# Substitutions in a minibinder against an Lrp/AsnC family regulator

The target was a bacterial Lrp/AsnC family transcriptional regulator.

Target sequence: MTTIETKILTLLQENARYSAEELAVMVGSDKNTVEATIRGLEQKGAILGYTAVLNPEIIDEDSVSALIEVKVTPQARSGFDSFADRIAAFDEVKAVYLMSGTYDLSIRLEGKTLREISTFVGEKLSSIEGVTSTATHFIMKRYKEDGVSTESANAKNRVLPISE

Starting binder sequence: GLRNEEMEFEFRRLPDGGVQFTFTVRAINEDTGERAEETVTVTLPPLSPDDPPDKRPLVDVEPELHVEDGRLRIRLDVIAFWR

Structure prediction before any mutation:
Amino acid sequence: MTTIETKILTLLQENARYSAEELAVMVGSDKNTVEATIRGLEQKGAILGYTAVLNPEIIDEDSVSALIEVKVTPQARSGFDSFADRIAAFDEVKAVYLMSGTYDLSIRLEGKTLREISTFVGEKLSSIEGVTSTATHFIMKRYKEDGVSTESANAKNRVLPISE
Amino acid sequence: GLRNEEMEFEFRRLPDGGVQFTFTVRAINEDTGERAEETVTVTLPPLSPDDPPDKRPLVDVEPELHVEDGRLRIRLDVIAFWR
Repeated sequence: MTTIETKILTLLQENARYSAEELAVMVGSDKNTVEATIRGLEQKGAILGYTAVLNPEIIDEDSVSALIEVKVTPQARSGFDSFADRIAAFDEVKAVYLMSGTYDLSIRLEGKTLREISTFVGEKLSSIEGVTSTATHFIMKRYKEDGVSTESANAKNRVLPISE
Repeated sequence: GLRNEEMEFEFRRLPDGGVQFTFTVRAINEDTGERAEETVTVTLPPLSPDDPPDKRPLVDVEPELHVEDGRLRIRLDVIAFWR
């Protein structure tokens, strides 16, 4: 990767709402070059997508999240990819990781009731042949996500991430 | 006050085709420092040949913390069934 590509990625990781004009000033380039660079990064898969980091305490006070560890029947390394792909296909799943340690995969569900999480495990994960056990750890409180604090900026008069 | 410190939910497929759910709650009475843990295991037997083969297991759980006779107690009701 080039130096300008690396600088643009670093800045977008801090604030994805920077305009191409703002980025151009910060990296010493012009708007058209930045726009083309970003499109190139997207096309080659260096940028996978954009999303907002939401505060669940404001959006849905009754929602919970969970980290679910999944154990599968013994696999060659490539066999885990098949399980991971099938699990990732469920919209409720926000993250899937291949783990070292006792469990094989770790997944995260967000924004569900306790019943919805237990139903997901019983109905959807259990239906996957080869899943032998799961362990669900409910997320009791989330302090920081993707580098963003969940404390209210208005309550603390905090500078938003684009400034810090 | 009474607080959940940890909640865990486990699923395990059994060799006979049944499934097992285990729910664990750990709690603390912050006023006294007393800790308690409660675990409930529910096992569903395998579907019968007469059951629709696309039934899925469902579990419903509602934990409740209380103090009884000065001791921290956890009521952990777990219901599981094929749906």

All structures and outcomes described here were computed predictions, not measurements.

## Candidate 1: P57E

P57E replaced a proline in strand 4 of the starting binder, the first parent sequence, which could not be placed reliably on the target. With glutamate there, predicted affinity was essentially unchanged. The placement remained uncertain, and the parent sequence was kept.

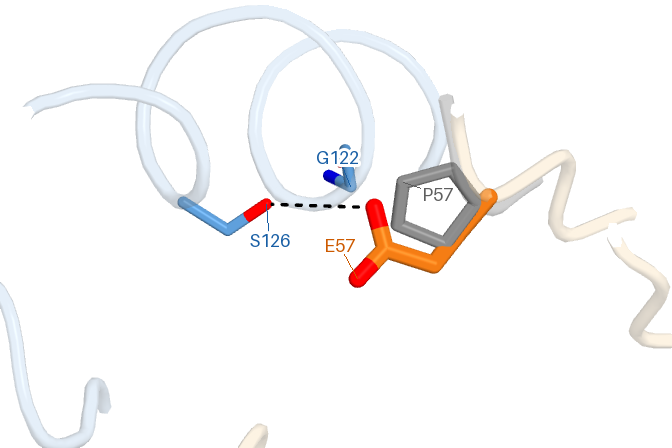
P57E near target Gly122 and Ser126, with the old side chain in gray, the new one in orange and target residues in blue. Here and below, any dashes link polar atoms that lie close in one sampled model; the discussion ignores those that don't recur across predictions.

## Candidate 2: P57W

P57W exchanged the same proline, whose contacts were unknown, for tryptophan. When it was applied, modelled binding stayed flat. The large aromatic ring brought no defined binding mode, and Pro57 remained.

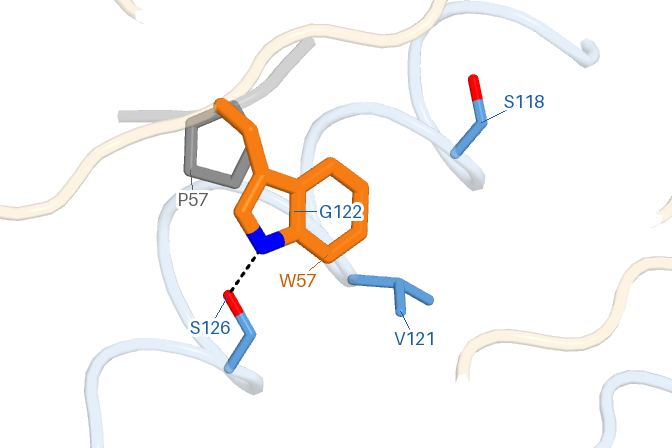
P57W with target Ser118, Val121, Gly122 and Ser126.

## Candidate 3: M7E

M7E put an acid in place of Met7, a strand 1 residue with no assignable partners. With this substitution, predicted binding was reduced, and methionine was retained. A charge may have been unwelcome here, but there was no dependable structure to explain the loss.

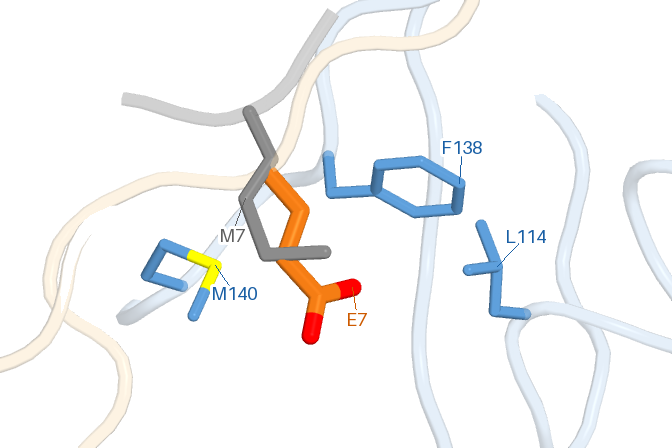
M7E with target Leu114, Phe138 and Met140.

## Candidate 4: R13T

R13T shortened and neutralized Arg13 in strand 1, whose contacts were likewise undefined. Judged against the parent sequence, it conferred no appreciable change in computed binding. The complex stayed unresolved, and arginine was kept.

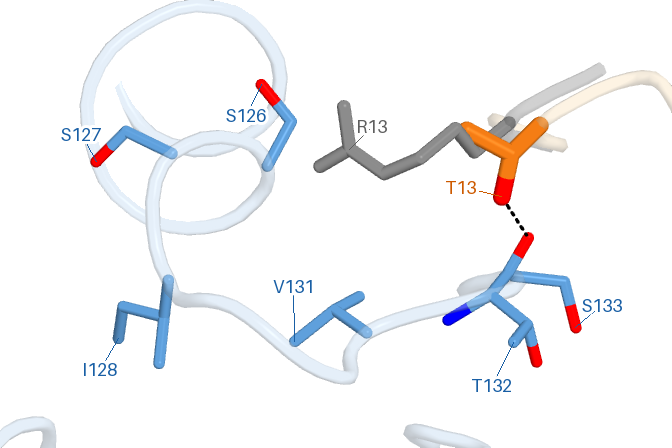
R13T with target Ser126, Ser127, Ile128, Val131, Thr132 and Ser133.

## Candidate 5: F11Q

F11Q traded the ring of Phe11, also in strand 1 and without established partners, for a polar amide. The substitution left predicted affinity about where it was and was not adopted. With neither binder reliably docked, this said little about the ring's value in a formed interface.

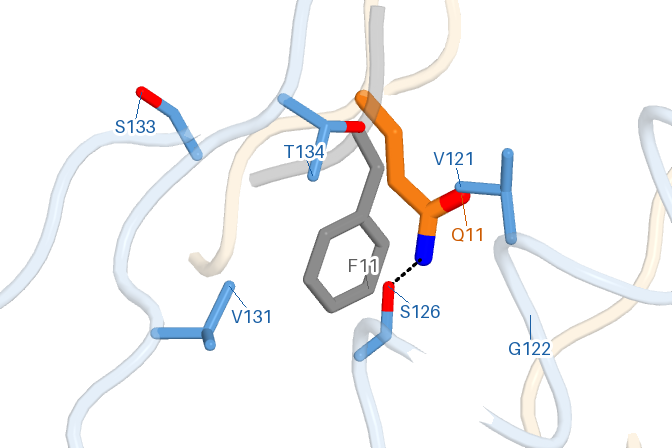
F11Q with target Val121, Gly122, Ser126, Val131, Ser133 and Thr134.

## Candidate 6: N4A and E64H

N4A in strand 1 was combined with E64H in strand 4; neither original residue had assignable contacts. When both were applied, predicted binding went up, and the candidate became the parent sequence.

The binder now took a defined position, although Ala4 only grazed target Met140 and His64 made no lasting contact with the target. These contacts did not explain the gain, and neither substitution could be credited alone.

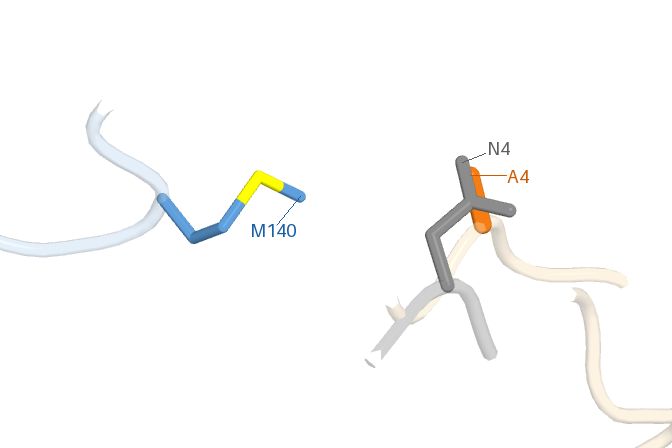
N4A beside target Met140.

## Candidate 7: F11P and R56M

F11P and R56M altered both strands 1 and 4. Binder Phe11 had rested against target Val121, Ser126 and Ser133 and shared a backbone hydrogen bond with Thr134, while binder Arg56 lay against target Glu123 and Ser127.

With the pair applied, modelled binding was greatly reduced, and both were discarded. The binder no longer docked reliably. Proline lacks an amide hydrogen and may have disrupted strand pairing, though the loss of arginine could also have contributed.

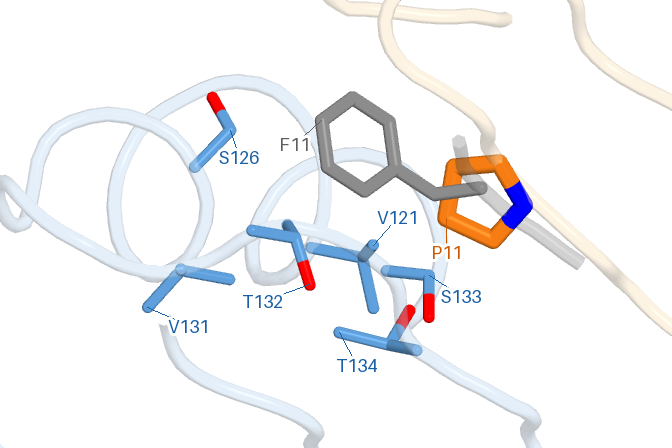
F11P laid onto the parent sequence's pose, with target Val121, Ser126, Ser133 and Thr134 among the residues drawn.

## Candidate 8: F21V

F21V shrank Phe21 in strand 2, which had covered target Gly122. Relative to the parent sequence, it conferred no real change in predicted binding and was not carried forward.

Val21 had no persistent target contact. Binder Phe11, however, exchanged target Ser133 for Gly122, and binder Met7 reached target Leu114, which perhaps compensated for the missing ring.

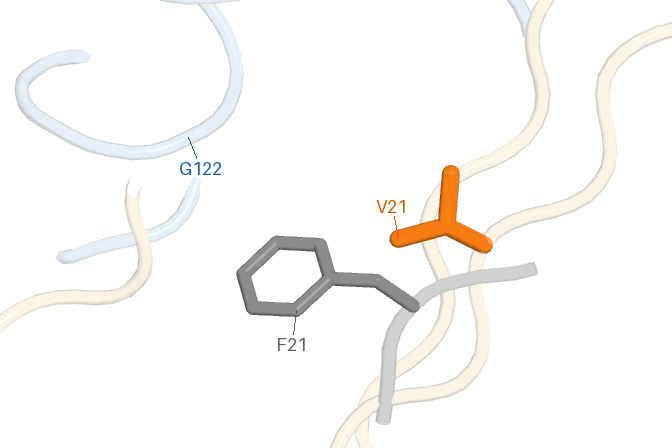
F21V beside target Gly122.

## Candidate 9: F9S

F9S removed the ring of Phe9 in strand 1, which had touched target Ser118, Val121, Thr136 and Phe138 while its backbone paired with Thr136. The substitution lowered predicted affinity and was dropped.

Ser9 preserved the backbone pairing and added a hydrogen bond to target Thr136, but the packing disappeared. The polar interaction apparently could not repay the loss of buried nonpolar surface.

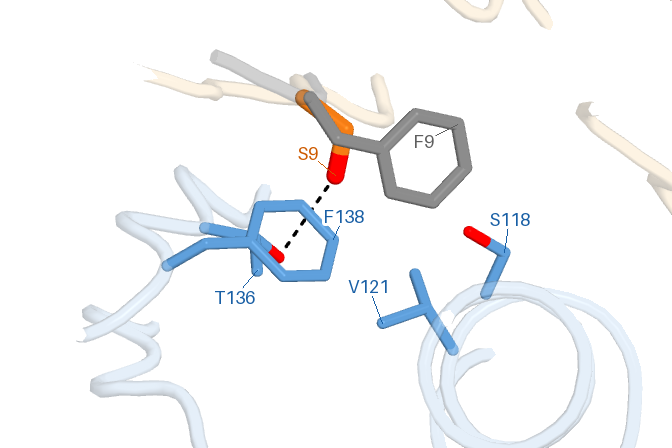
F9S with target Ser118, Val121, Thr136 and Phe138.

## Candidate 10: F9L

F9L placed leucine where Phe9 had met target Ser118, Val121, Thr136 and Phe138. When it was applied, computed binding went up sharply, and this candidate became the parent sequence.

Leu9 kept the backbone hydrogen bond to target Thr136 but nestled against only Ser118 and Val121. Fit therefore seemed to matter more than the extent of contact: a smaller, still hydrophobic side chain may have sat more comfortably between the target's helix and strand.

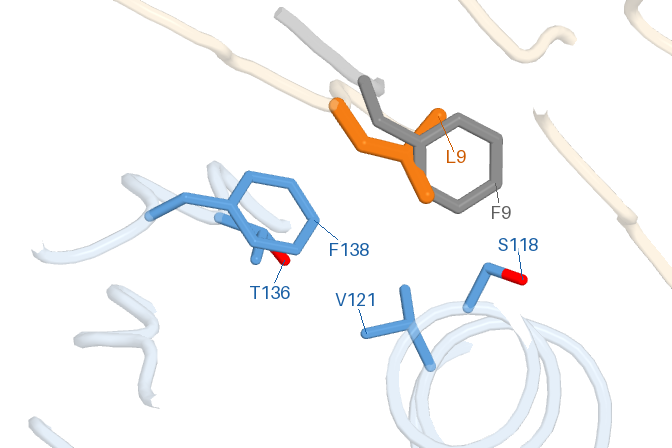
F9L with target Ser118, Val121, Thr136 and Phe138.

## Candidate 11: M7F and P57N

M7F was paired with P57N. Binder Met7 had contacted target Leu114, Phe138 and Leu160 and paired with the backbone of Phe138; binder Pro57 had shared a backbone hydrogen bond with target Glu123. With both applied, predicted binding was much reduced, and the parent sequence stood.

Phe7 still touched target Leu114 and Phe138, and binder Asn57 bonded to target Ser126, but both backbone bonds vanished. Binder Glu8 and Arg56 also lost their packing against target His137 and Glu123, respectively, and binder Val59 its hydrogen bond to target Ser118. Both strands seemed to have been unseated, though either substitution could have been responsible.

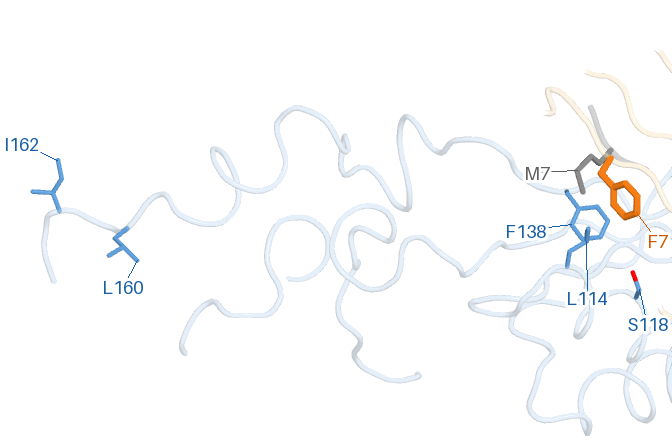
M7F with target Leu114, Ser118, Phe138, Leu160 and Ile162.

## Candidate 12: L9H

L9H introduced an imidazole where Leu9 had lain against target Ser118 and Val121. Judged against the parent sequence, it conferred greatly diminished binding in the prediction, so leucine stayed. No trustworthy arrangement of the complex remained, plausibly because a rigid, polar ring was costly to bury beside target Val121.

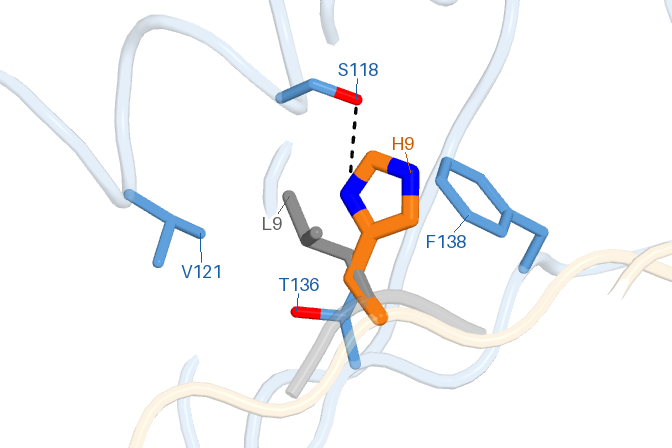
L9H with target Ser118, Val121, Thr136 and Phe138.

## Candidate 13: L9Y

L9Y replaced the same leucine, next to target Ser118 and Val121, with tyrosine. This lowered predicted affinity steeply and was not retained. The binder again lacked a defined position. Taken with phenylalanine, serine and histidine, the result suggested a site that favored moderate size and nonpolar character together.

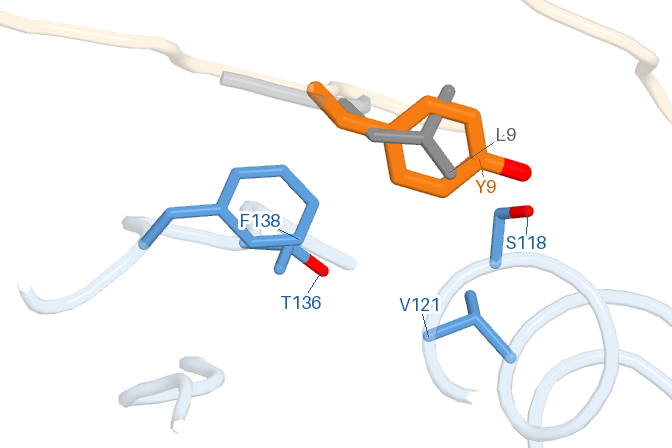
L9Y with target Ser118, Val121, Thr136 and Phe138.

## Candidate 14: E8Y

E8Y changed Glu8 in strand 1, which had leaned on target His137. When it was applied, modelled binding stayed level, and glutamate was kept. Tyr8 met the same histidine, suggesting that this contact did not depend on a negative charge.

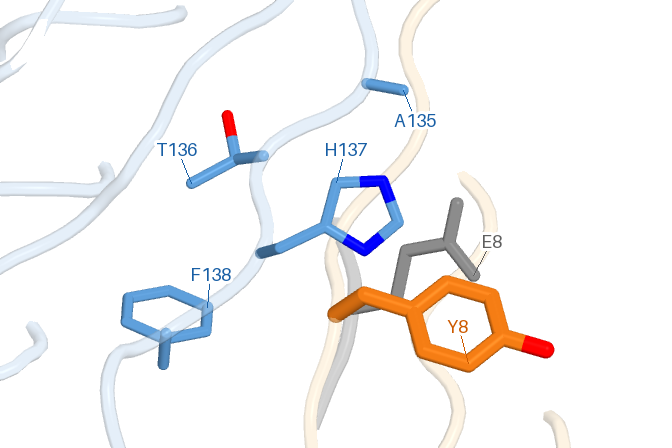
E8Y with target Ala135, Thr136, His137 and Phe138.

## Candidate 15: V59I

V59I enlarged Val59 in strand 4, which had touched target Ser118 and hydrogen-bonded to it through the binder's backbone. With isoleucine in place, predicted binding was maintained, and the parent sequence stood. Both interactions persisted, and the added carbon apparently found nothing further to engage.

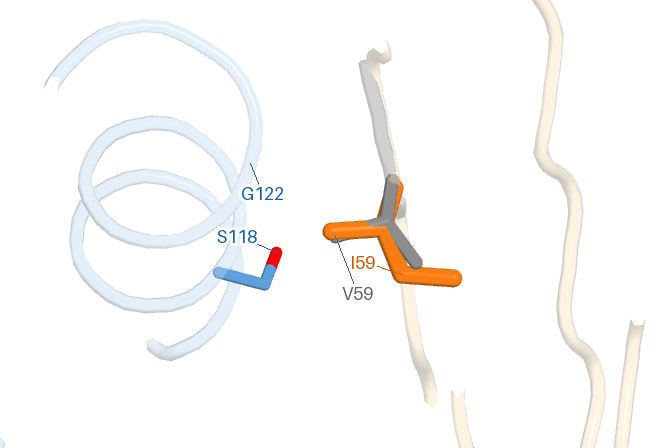
V59I with target Ser118 and Gly122.

## Candidate 16: E5V and M7L

E5V and M7L both lay in strand 1. Binder Glu5 had only brushed target Met140, whereas binder Met7 had packed against target Leu114, Phe138 and Leu160 and bonded to the Phe138 backbone. Compared with the parent sequence, the pair conferred diminished computed binding and was set aside.

Val5 remained marginal. Leu7 kept methionine's packing partners and added target Ile162, but lost the backbone hydrogen bond. A branched side chain may have hindered strand pairing, although its effect was not separated from that of E5V.

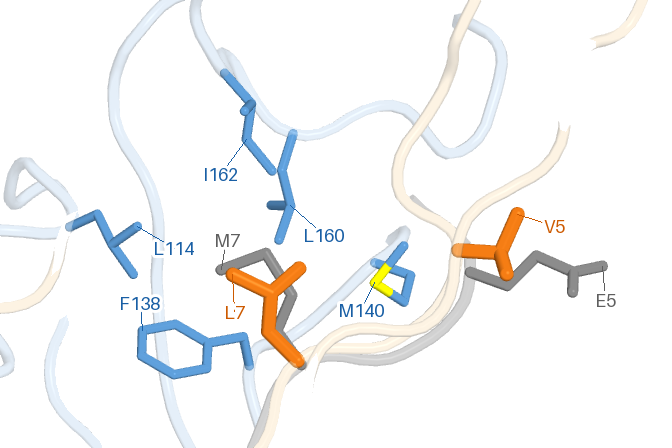
M7L and E5V with target Leu114, Phe138, Met140, Leu160 and Ile162.

## Candidate 17: E6S

E6S replaced Glu6, a strand 1 residue with no consistent target contact. The substitution raised predicted affinity and entered the parent sequence.

Ser6 itself only skimmed target Met140, but neighboring binder Met7 now packed against that residue. The benefit may thus have been indirect, with a small, neutral side chain letting this end of the strand settle closer.

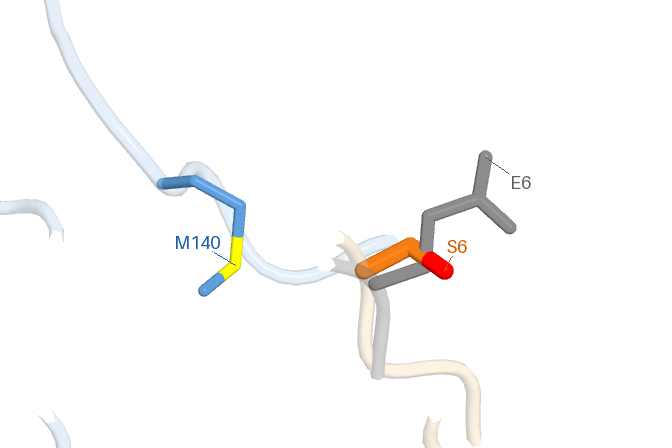
E6S beside target Met140.

## Candidate 18: E8T

E8T put threonine where binder Glu8 had rested on target His137. When it was applied, predicted binding stayed flat, and glutamate remained. Thr8 made only glancing contact with target Thr136, His137 and Phe138. As with tyrosine, the identity of this side chain seemed to matter little.

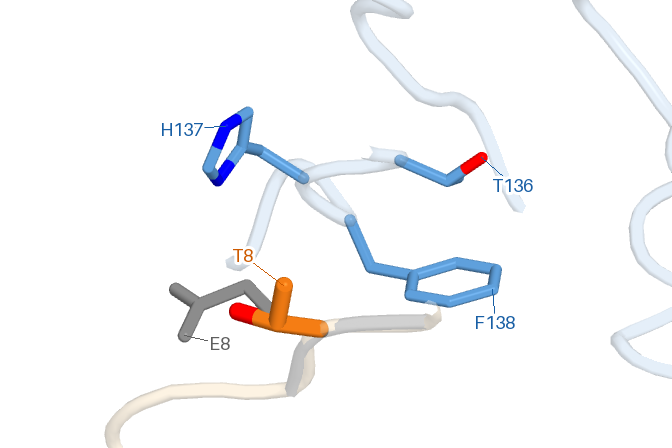
E8T with target Thr136, His137 and Phe138.

## The final design

The best design overall was candidate 17, which carried N4A, E6S, F9L and E64H and was predicted to bind far better than the starting binder.

Final binder sequence: GLRAESMELEFRRLPDGGVQFTFTVRAINEDTGERAEETVTVTLPPLSPDDPPDKRPLVDVEPHLHVEDGRLRIRLDVIAFWR

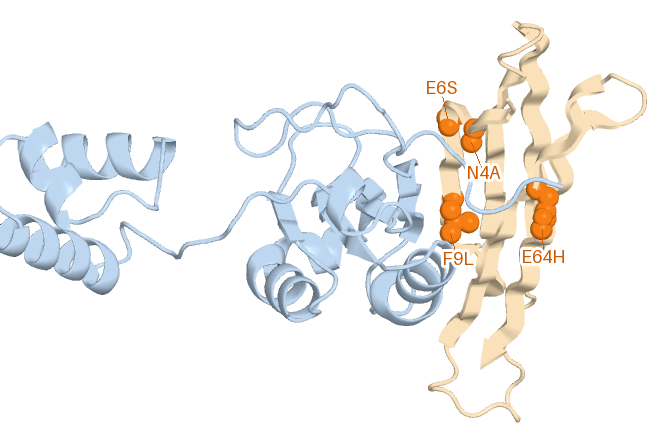
The whole final complex, with the target in pale blue, the binder in pale orange and the side chains that differ from the start as orange spheres.

## What the target wanted from a binder

The predictions favored a binder whose strand 1 paired with the target's strand, through backbone hydrogen bonds from binder Met7, Leu9, Phe11 and Arg13 to target Phe138, Thr136, Thr134 and Thr132, respectively. The clearest side-chain preference was for a medium-sized aliphatic residue, leucine, at binder position 9. Flexible, nonpolar methionine was favored at position 7, although phenylalanine and leucine were tried there only alongside other substitutions. Small, neutral serine was preferred to glutamate at position 6.

Strand 4 lay along the target's helix. Binder Pro57 and Val59 made backbone hydrogen bonds to target Glu123 and Ser118, and nonpolar binder Val61 and Pro63 covered target Leu114. Salt bridges joined binder Asp60 to target Arg115 and binder Arg83, in strand 5, to target Glu123, though these charge pairs were never varied. Binder positions 8, 21 and 59 tolerated the alternatives tried.

The predictions argued against aromatic or polar residues at binder position 9, an acid at position 7 and, less certainly, proline within the pairing strand. They also suggested that extra side-chain contact was a poor exchange for backbone pairing.